# Side-chain swaps in a nanobody modelled against a Chloroflexota cupin

The starting design is a 112-residue nanobody (VHH) that meets its target, a cupin from Chloroflexota, with all three CDR loops and part of its framework.

Target sequence, possibly one domain of the protein: MKPYRRKLSSEDAATGSILIEKRVWRAFPPPMTEFDVDVAGARFATRIVAEDCACVPPPHQHYHLEAGHFRDLLDFARGSVIEIDAGDAGFVVRNG

Starting nanobody: EVQLVESGGGLVQAGGSLRLSCVASGIIPEDDWMAWYRQPPGNERDWVATIYDEGTVYADSVKGRFTVSRDNAKNTLYLQMNSLEPEDTATYYCWDAEREIWGQGTLVTVSS

Folding the sequences together gives this model.
Amino acid sequence: MKPYRRKLSSEDAATGSILIEKRVWRAFPPPMTEFDVDVAGARFATRIVAEDCACVPPPHQHYHLEAGHFRDLLDFARGSVIEIDAGDAGFVVRNG
Amino acid sequence: EVQLVESGGGLVQAGGSLRLSCVASGIIPEDDWMAWYRQPPGNERDWVATIYDEGTVYADSVKGRFTVSRDNAKNTLYLQMNSLEPEDTATYYCWDAEREIWGQGTLVTVSS
């Protein structure tokens, strides 16, 4: 099975965040807990943010990994593919 | 339908060790995302560790003391807990991403 894989939306690219699907976010530290990720060999502190959404009933949450401070190390545009994996140094964020 | 069952909890003195097991009642893919969580009394569930394939990631509070491993032949996830401290007292749960399921939990109490 592949690592977590996200094809970035226009919203992801505009906000500097990576949507984490509801079914998998519990593989990562809970929202607002700071943790390190490796991006291109450098370590960055980040977190998942839960955002409330009432776009469709019932009210629900969307989960986003903050990426604005490391996005320049990635191909980070609408349609770019991002993968999140578990490696020796912890979570790894890279292009897919 | 697959169920997860944790076992191995109990009362242990500070400095001691325990090994928890999480047995799945069905086949779990080798490359499924799985995690251990814990819920201290009166608190929310906190993330402890994640395993995906051969990669493991630990919360800072347990790094160096806890080790996650997997026995795919037995559909079992393990949590080896060493150098236990009273703040490790919690109900421990395993979680499986593919089916989005939790186990029912096993209680670990660490006495000072």
């Amino acid at each position: 099975m592949k690592p977590y894989r996200r094809k970035l939306s226009s919203e992801d690219a505009a906000t500097g965040s990576i949507l984490i699907e509801k079914r998998v976010w519990r593989a990562f530290p809970p929202p607002m807990t700071e943790f390190d990720v490796d991006v291109a060999g450098a370590r960055f502190a980040t977190r998942i943010v839960a955002e409330d959404c009432a776009c469709v009933p019932p009210p629900h949450q969307h989960y986003h990994l903050e990426a604005g401070h490391f996005r320049d190390l990635l191909d980070f545009a609408r349609g770019s593919v991002i993968e999140i994996d578990a490696g020796d140094a912890g979570f790894v964020v890279r292009n897919g | 339908e697959v169920q997860l069952v944790e076992s191995g909890g109990g009362l242990v003195q500070a400095g001691g060790s325990l090994r928890l097991s999480c047995v799945a009642s069905g086949i779990i893919p080798e490359d499924d995302w799985m995690a251990w969580y814990r819920q201290p009394p009166g608190n929310e569930r906190d993330w402890v560790a994640t395993i995906y394939d051969e990669g493991t990631v630990y919360a800072d509070s347990v790094k160096g003391r806890f080790t996650v491993s997997r026995d795919n032949a037995k559909n079992t996830l393990y949590l080896q807990m060493n150098s236990l401290e009273p703040e490790d007292t919690a109900t421990y749960y395993c979680w499986d991403a593919e089916r989005e399921i939790w186990g029912q939990g096993t209680l670990v109490t660490v006495s000072s």

Numbering is sequential along each chain and follows no antibody scheme. Residues belong to the nanobody unless identified as the target's. All structures and binding effects here are computed estimates that only experiments could confirm.

Y37, T50, W95, E98, E100 and W102 gather around the target's short helix, R23 to A27, and the loop after it. W47 lies against target P29, P30 and F91, while W33 and V57 cover the target strand and turn from D85 to F91. D31 and Y52 meet the target's N-terminus. Each mutant is made from the baseline, the best design so far, and compared with it.

## 1. T56V

T56, in CDR2, only grazes target G87. With valine in its place, predicted binding is stronger, and the mutant becomes the baseline.

V56 makes the same faint contact. Elsewhere, D31 gains a backbone hydrogen bond with target M1 and Y52 reaches target D85, while Y37 loses its bond to target F28. Exchanging a hydroxyl for a methyl may act indirectly, by shifting how CDR2 sits.

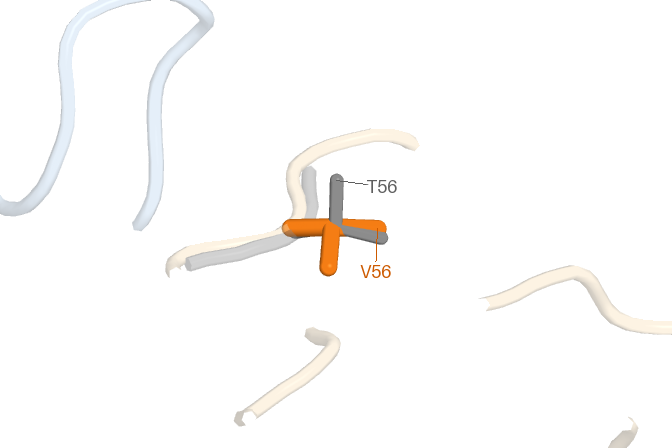
T56V, with no target residue near enough to draw; close-ups show the old side chain in gray, the new one in orange and target residues in blue. Dashes in these pictures mark polar contacts in a single prediction; the text follows the consensus of the predictions, so the two can differ.

## 2. Y52R and A97L

Y52, in CDR2, hydrogen-bonds to the backbone of target M1 and K2 and lies against target P3 and D85. A97, in CDR3, brushes target M1 and R23. The modelled interface improves, and both swaps carry forward.

R52 keeps the M1 bond and the packing on K2 and P3, and adds a salt bridge to target D85. L97 rests on target M1 and V24, as W95 loses contact with V24. The charge pair is a plausible source of the gain, though neither swap is tested alone.

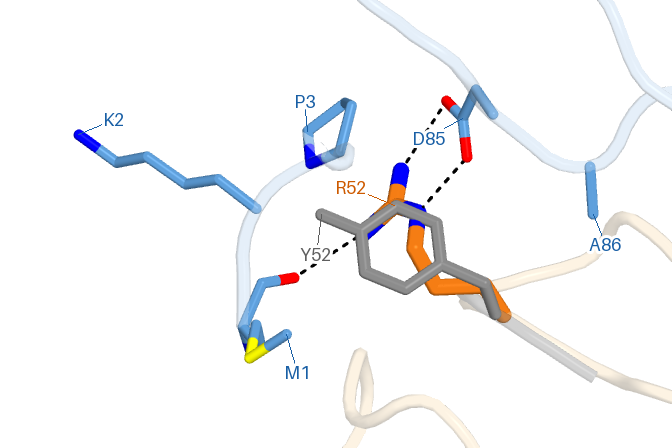
Y52R beside target M1, K2, P3, D85 and A86.

## 3. D31R and V56T

D31, in CDR1, lies against target M1 and hydrogen-bonds to its backbone. V56 skims target G87. Computed binding goes down, so the baseline stays.

R31 retains only a glancing contact with M1, and T56 brushes target A86 and G87. The lost hydrogen bond may contribute, but so may undoing the earlier gain at position 56.

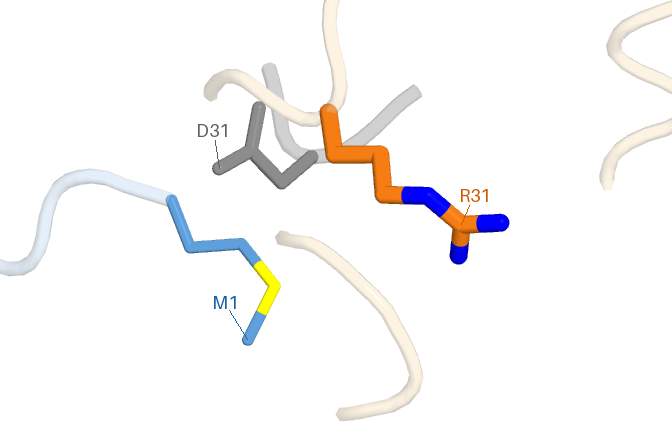
D31R beside target M1.

## 4. E100Q

E100, in CDR3, lies against target R23 and forms a salt bridge with it. The swap is predicted to diminish binding sharply and is dropped.

The mutant has no reliable pose. Glutamine has nearly the shape of glutamate but lacks its charge, which suggests that the attraction to target R23 anchors this edge of the interface.

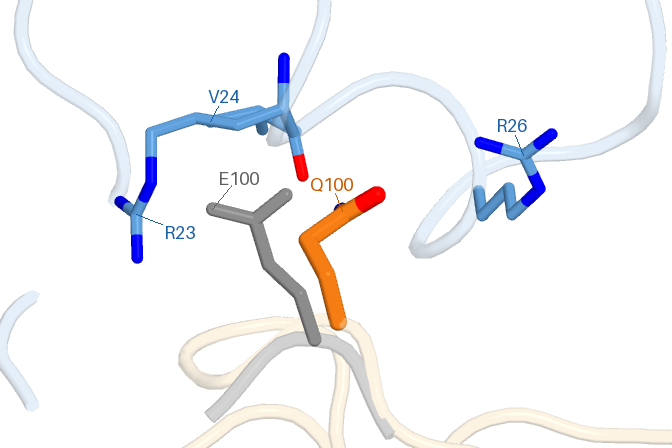
E100Q, overlaid on the baseline pose, with target R23, V24 and R26.

## 5. T50Y and W95D

T50, in CDR2, hydrogen-bonds to the backbone of target A27 and contacts target F91. W95, in CDR3, covers target R26 and A27. This mutant comes out far behind in the prediction and is set aside.

No dependable binding arrangement emerges. Tyrosine may be too large for the threonine site, and aspartate removes a broad aromatic surface. Either could be enough.

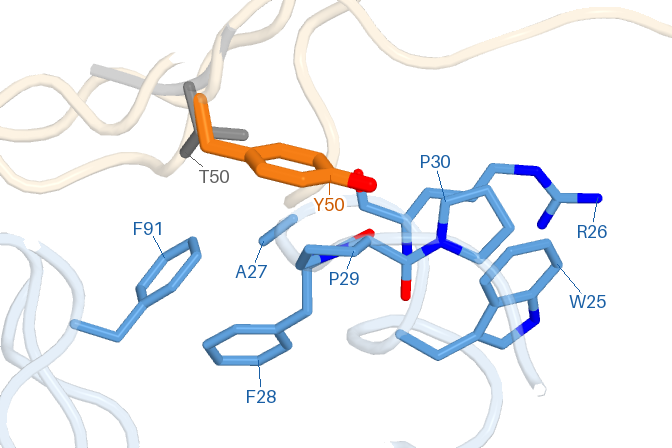
T50Y, overlaid on the baseline pose, with target residues W25 to P30 and F91.

## 6. E54N and E98W

E54, in CDR2, has no lasting target contact, while E98, in CDR3, hydrogen-bonds through its backbone to target R23. Predicted binding is about the same, and the baseline stands.

N54 stays clear of the target, and W98 only skims R23. L97 picks up contact with target R23, and W33 loses target A86. Neither glutamate side chain appears essential.

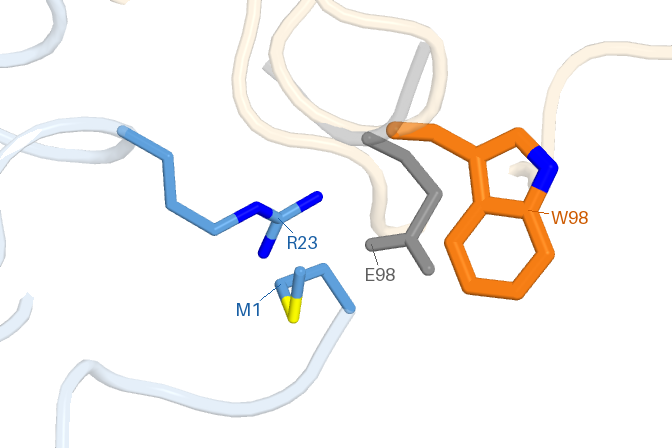
E98W beside target M1 and R23.

## 7. W95K

W95 lies across target R26 and A27. With lysine here, the modelled interface deteriorates severely, and the swap is rejected.

The mutant finds no convincing pose. Lysine lacks the flat ring and brings a positive charge near the target's arginines. Since the mutant containing W95D also fared badly, losing the ring is the likelier common cause.

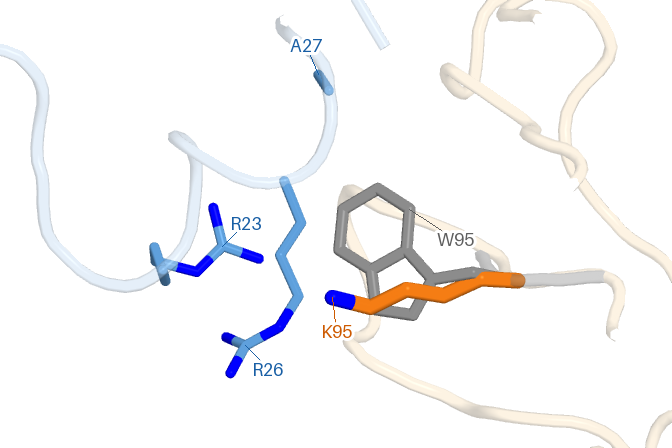
W95K, overlaid on the baseline pose, with target R23, R26 and A27.

## 8. D32F and T50M

D32, in CDR1, has a marginal contact with target M1. T50 bonds to the backbone of target A27 and sits against target F91. Computed binding goes down steeply, leaving the baseline in place.

The pose becomes uncertain. Methionine is longer than threonine and has no hydroxyl for the backbone bond, although the bulky F32 could also disturb CDR1.

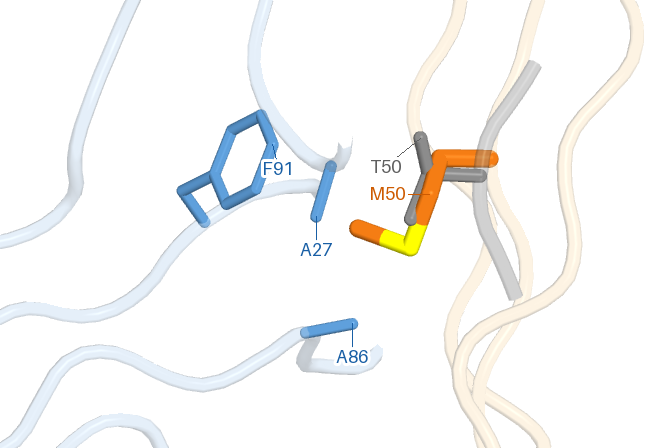
T50M beside target A27, A86 and F91.

## 9. E98V

E98 reaches target R23 through a backbone hydrogen bond. Valine leaves computed binding essentially level and is not adopted.

V98 grazes target M1 and R23, and W33 again loses target A86. Tolerance of both valine and tryptophan suggests that this side chain contributes little.

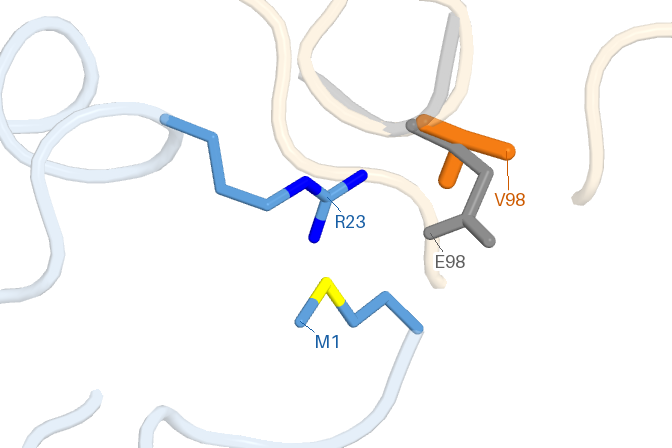
E98V beside target M1 and R23.

## 10. P29V and T50D

P29, in CDR1, makes no consistent target contact, while T50 meets target A27 and F91. Predicted binding is much weaker, and both swaps are discarded.

No pose can be trusted. Aspartate is close to threonine in size, but it puts a charge in a largely nonpolar spot and normally cannot donate a hydrogen bond. T50 is a recurring suspect, though each replacement comes with a second swap.

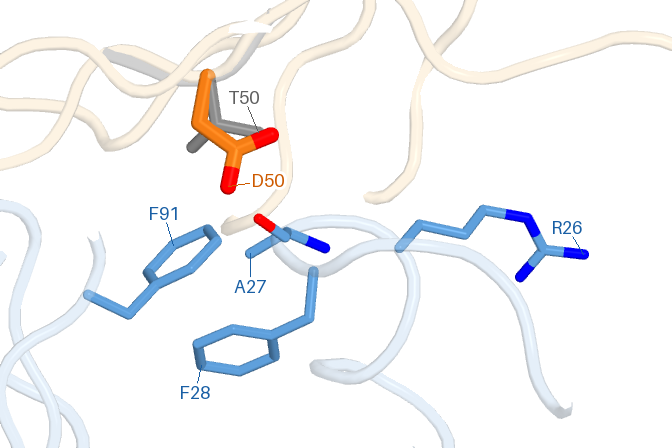
T50D, overlaid on the baseline pose, with target R26, A27, F28 and F91.

## 11. L97S

L97 rests on target M1 and V24. The mutant comes out roughly even in the prediction, so leucine stays.

S97 only brushes target R23. W95 regains target V24, perhaps compensating, while W33 loses a hydrogen bond to the backbone of target K2. That leucine is dispensable hints that Y52R supplied most of the gain in mutant 2.

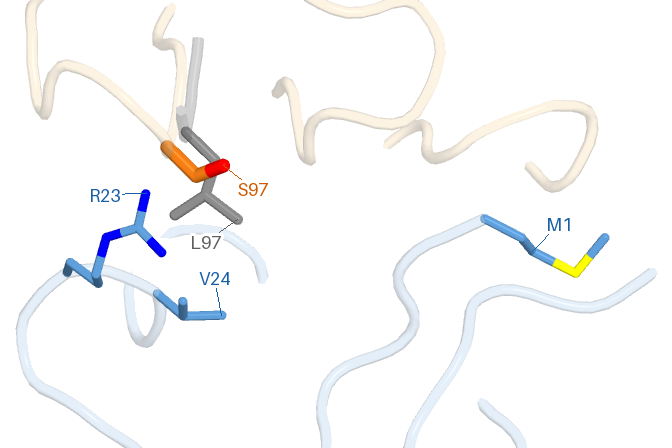
L97S beside target M1, R23 and V24.

## 12. R52F and E98Y

R52 forms a salt bridge with target D85 and contacts target M1, K2 and P3. The backbone of E98 bonds to target R23. The pair is predicted to diminish binding greatly and is not kept.

F52 lies against target D85, A86 and F91, and Y98 has no stable contact. W33 trades target F28, D85 and A86 for target Y4 and V24. Because position 98 accepts other swaps, the lost salt bridge and this rearrangement are the likelier explanation.

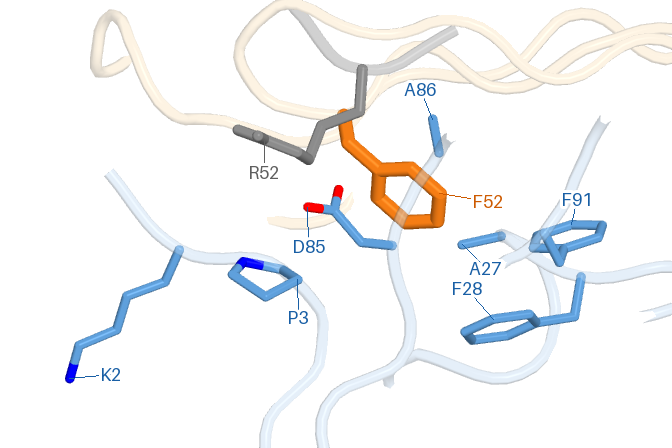
R52F among target K2, P3, A27, F28, D85, A86 and F91.

## 13. V57I

V57, in CDR2, nestles against target A86, G90 and F91. The modelled interface deteriorates markedly, and valine is retained.

I57 touches the same residues, but W47 loses target F91. The extra carbon may crowd a closely fitted patch, although the contacts only partly explain so large an effect.

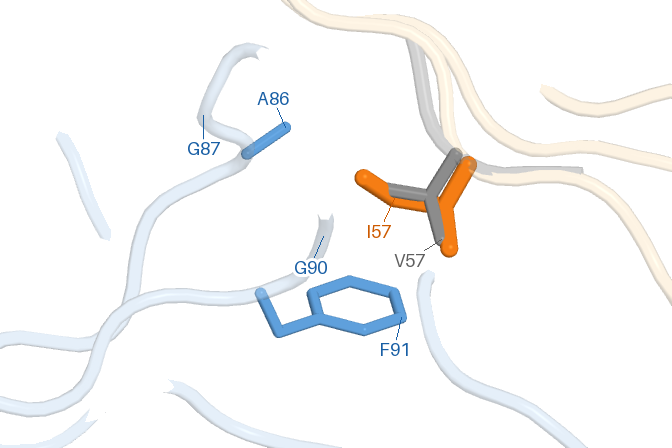
V57I beside target A86, G87, G90 and F91.

## 14. E54S and R99N

Neither E54 in CDR2 nor R99 in CDR3 holds a persistent contact with the target. Together the swaps are predicted to boost binding, and this mutant becomes the baseline.

S54 and N99 also stay off the target, but L97 now lies against target R23 and hydrogen-bonds to it through its backbone. Removing a positive charge near the target's arginines might let CDR3 settle closer, but the two swaps cannot be separated.

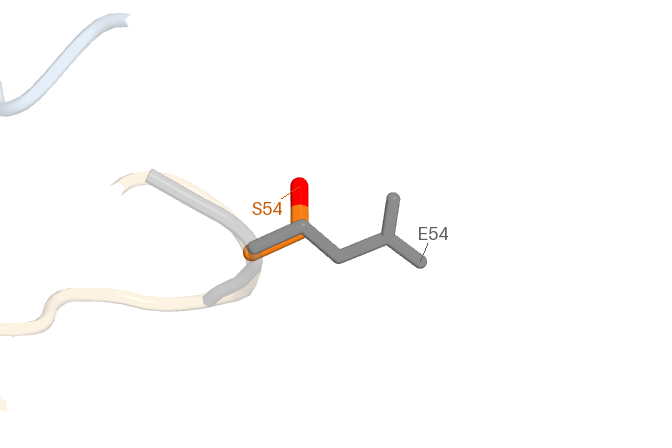
E54S, with no target residue near enough to draw.

## 15. L97F

L97 now contacts target R23 and V24, with its backbone bonded to R23. Phenylalanine makes predicted binding far weaker and is dropped.

F97 rests on target M1, R23 and V24 without that bond. E98 also loses its backbone bond to R23, and E100 its packing there. The ring probably displaces CDR3 from this arginine, outweighing any relief from K63 moving away from the like-charged target R43.

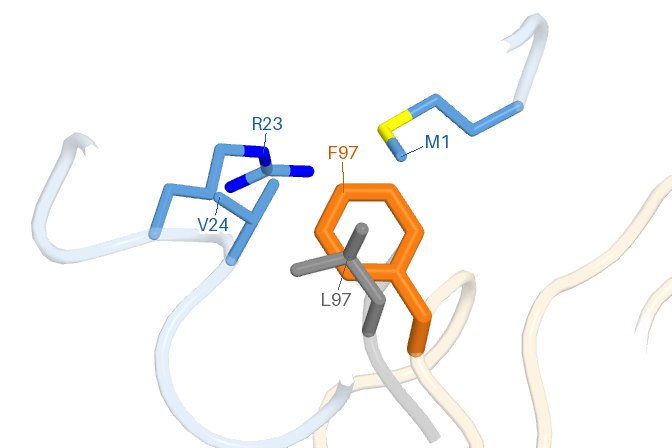
L97F beside target M1, R23 and V24.

## 16. P29D and D32G

P29 and D32 each make only a fleeting contact with target M1 in this baseline. The modelled interface is no better or worse to any clear degree, and neither swap carries forward.

D29 lies against M1 and hydrogen-bonds to its backbone, while G32 still just grazes it. A bond to a probably mobile chain end may be worth little.

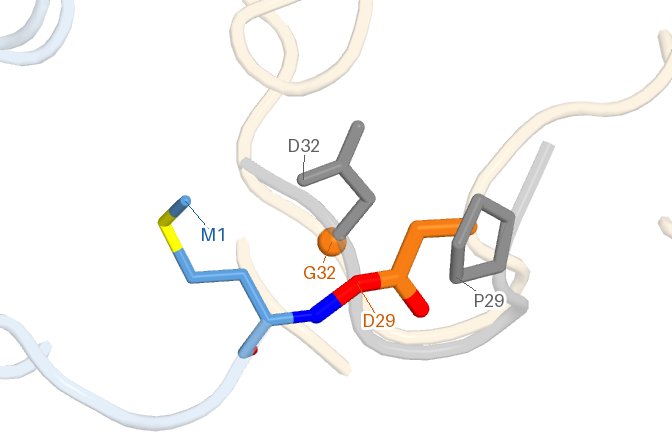
P29D and D32G beside target M1.

## 17. V57E and L97M

V57 sits against target A86, G90 and F91, and L97 against target R23 and V24. The mutant comes out a long way behind in the prediction, so the baseline holds.

The nanobody adopts a different pose, with E57 off the target and M97 on target W25 and R26. Glutamate is likely a poor match for the nonpolar patch that valine fills, though methionine may share responsibility.

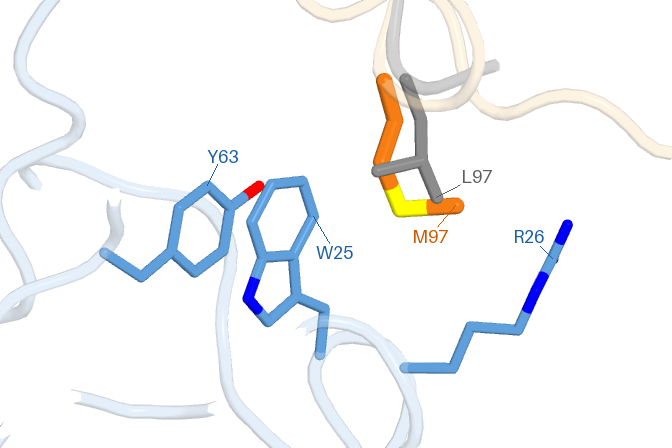
L97M with target W25, R26 and Y63, the baseline nanobody overlaid on the mutant's pose.

## 18. R52P and V57P

R52 pairs with target D85 and lies along target K2 and P3, while V57 meets target A86, G90 and F91. Computed binding goes down drastically, and both swaps are rejected.

The mutant lacks a well-defined pose. The swaps remove the charge pair and valine's fit, and proline's constrained backbone may also distort the CDR2 hairpin.

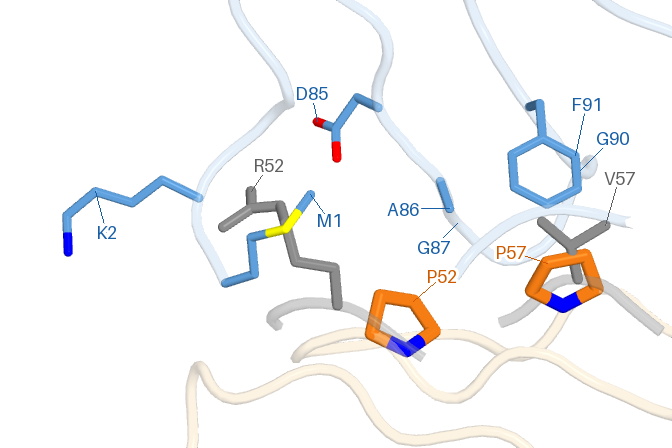
V57P and R52P among target M1, K2, D85, A86, G87, G90 and F91.

## 19. D32S and R52Y

D32 skims target M1, and R52 holds its salt bridge to target D85. Predicted binding is far weaker, and the baseline is unchanged.

No credible pose results. Losing the salt bridge probably contributes, but the starting design holds a pose with Y52, and mutant 16 tolerates glycine at position 32. The known contacts do not explain the size of the drop.

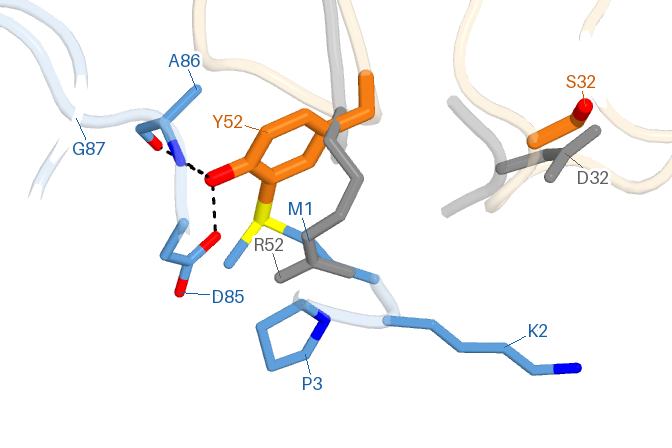
R52Y and D32S among target M1, K2, P3, D85, A86 and G87.

## The resulting design

Mutant 14 is the best overall, carrying Y52R, E54S, T56V, A97L and R99N. Its predicted binding is much stronger than that of the starting design, and its interface is modelled with confidence.

Final nanobody: EVQLVESGGGLVQAGGSLRLSCVASGIIPEDDWMAWYRQPPGNERDWVATIRDSGVVYADSVKGRFTVSRDNAKNTLYLQMNSLEPEDTATYYCWDLENEIWGQGTLVTVSS

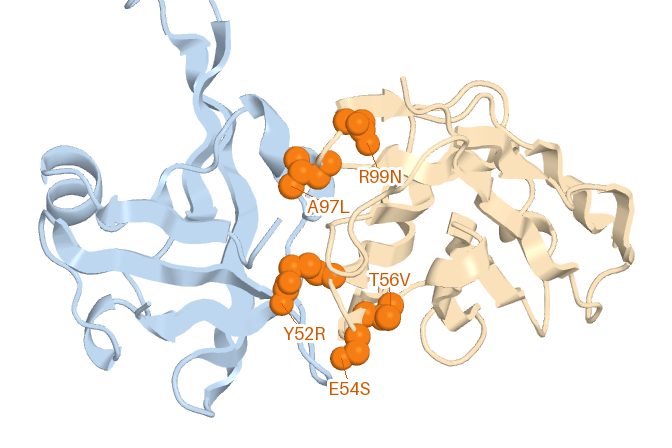
The whole final complex, with the target in pale blue, the nanobody in pale orange and side chains that differ from the start as orange spheres.

## What this target wants from a binder

The predictions favor complementary charges at two points: glutamate at position 100 for target R23 and, on less direct evidence, arginine at 52 for target D85. Between them, they favor tryptophan at 95 over target R26 and A27, and valine at 57 against target A86, G90 and F91. Threonine at 50 appears to suit the backbone of target A27, though it is never swapped alone. W33, Y37, W47 and W102 supply further aromatic contacts but are untested.

At the margins, the predictions prefer valine to threonine at 56 and favor S54 and N99 as a pair. Position 97 accepts leucine or serine, position 98 is permissive, and an added bond to target M1 brings no evident gain.

The predictions argue against neutralizing E100, replacing R52 with an aromatic residue or proline, and putting a charged residue at 50, 57 or 95. They also disfavor extra bulk at 50 or 57 and phenylalanine at 97. Even a swap as conservative as V57I or E100Q carries a large predicted cost on this surface.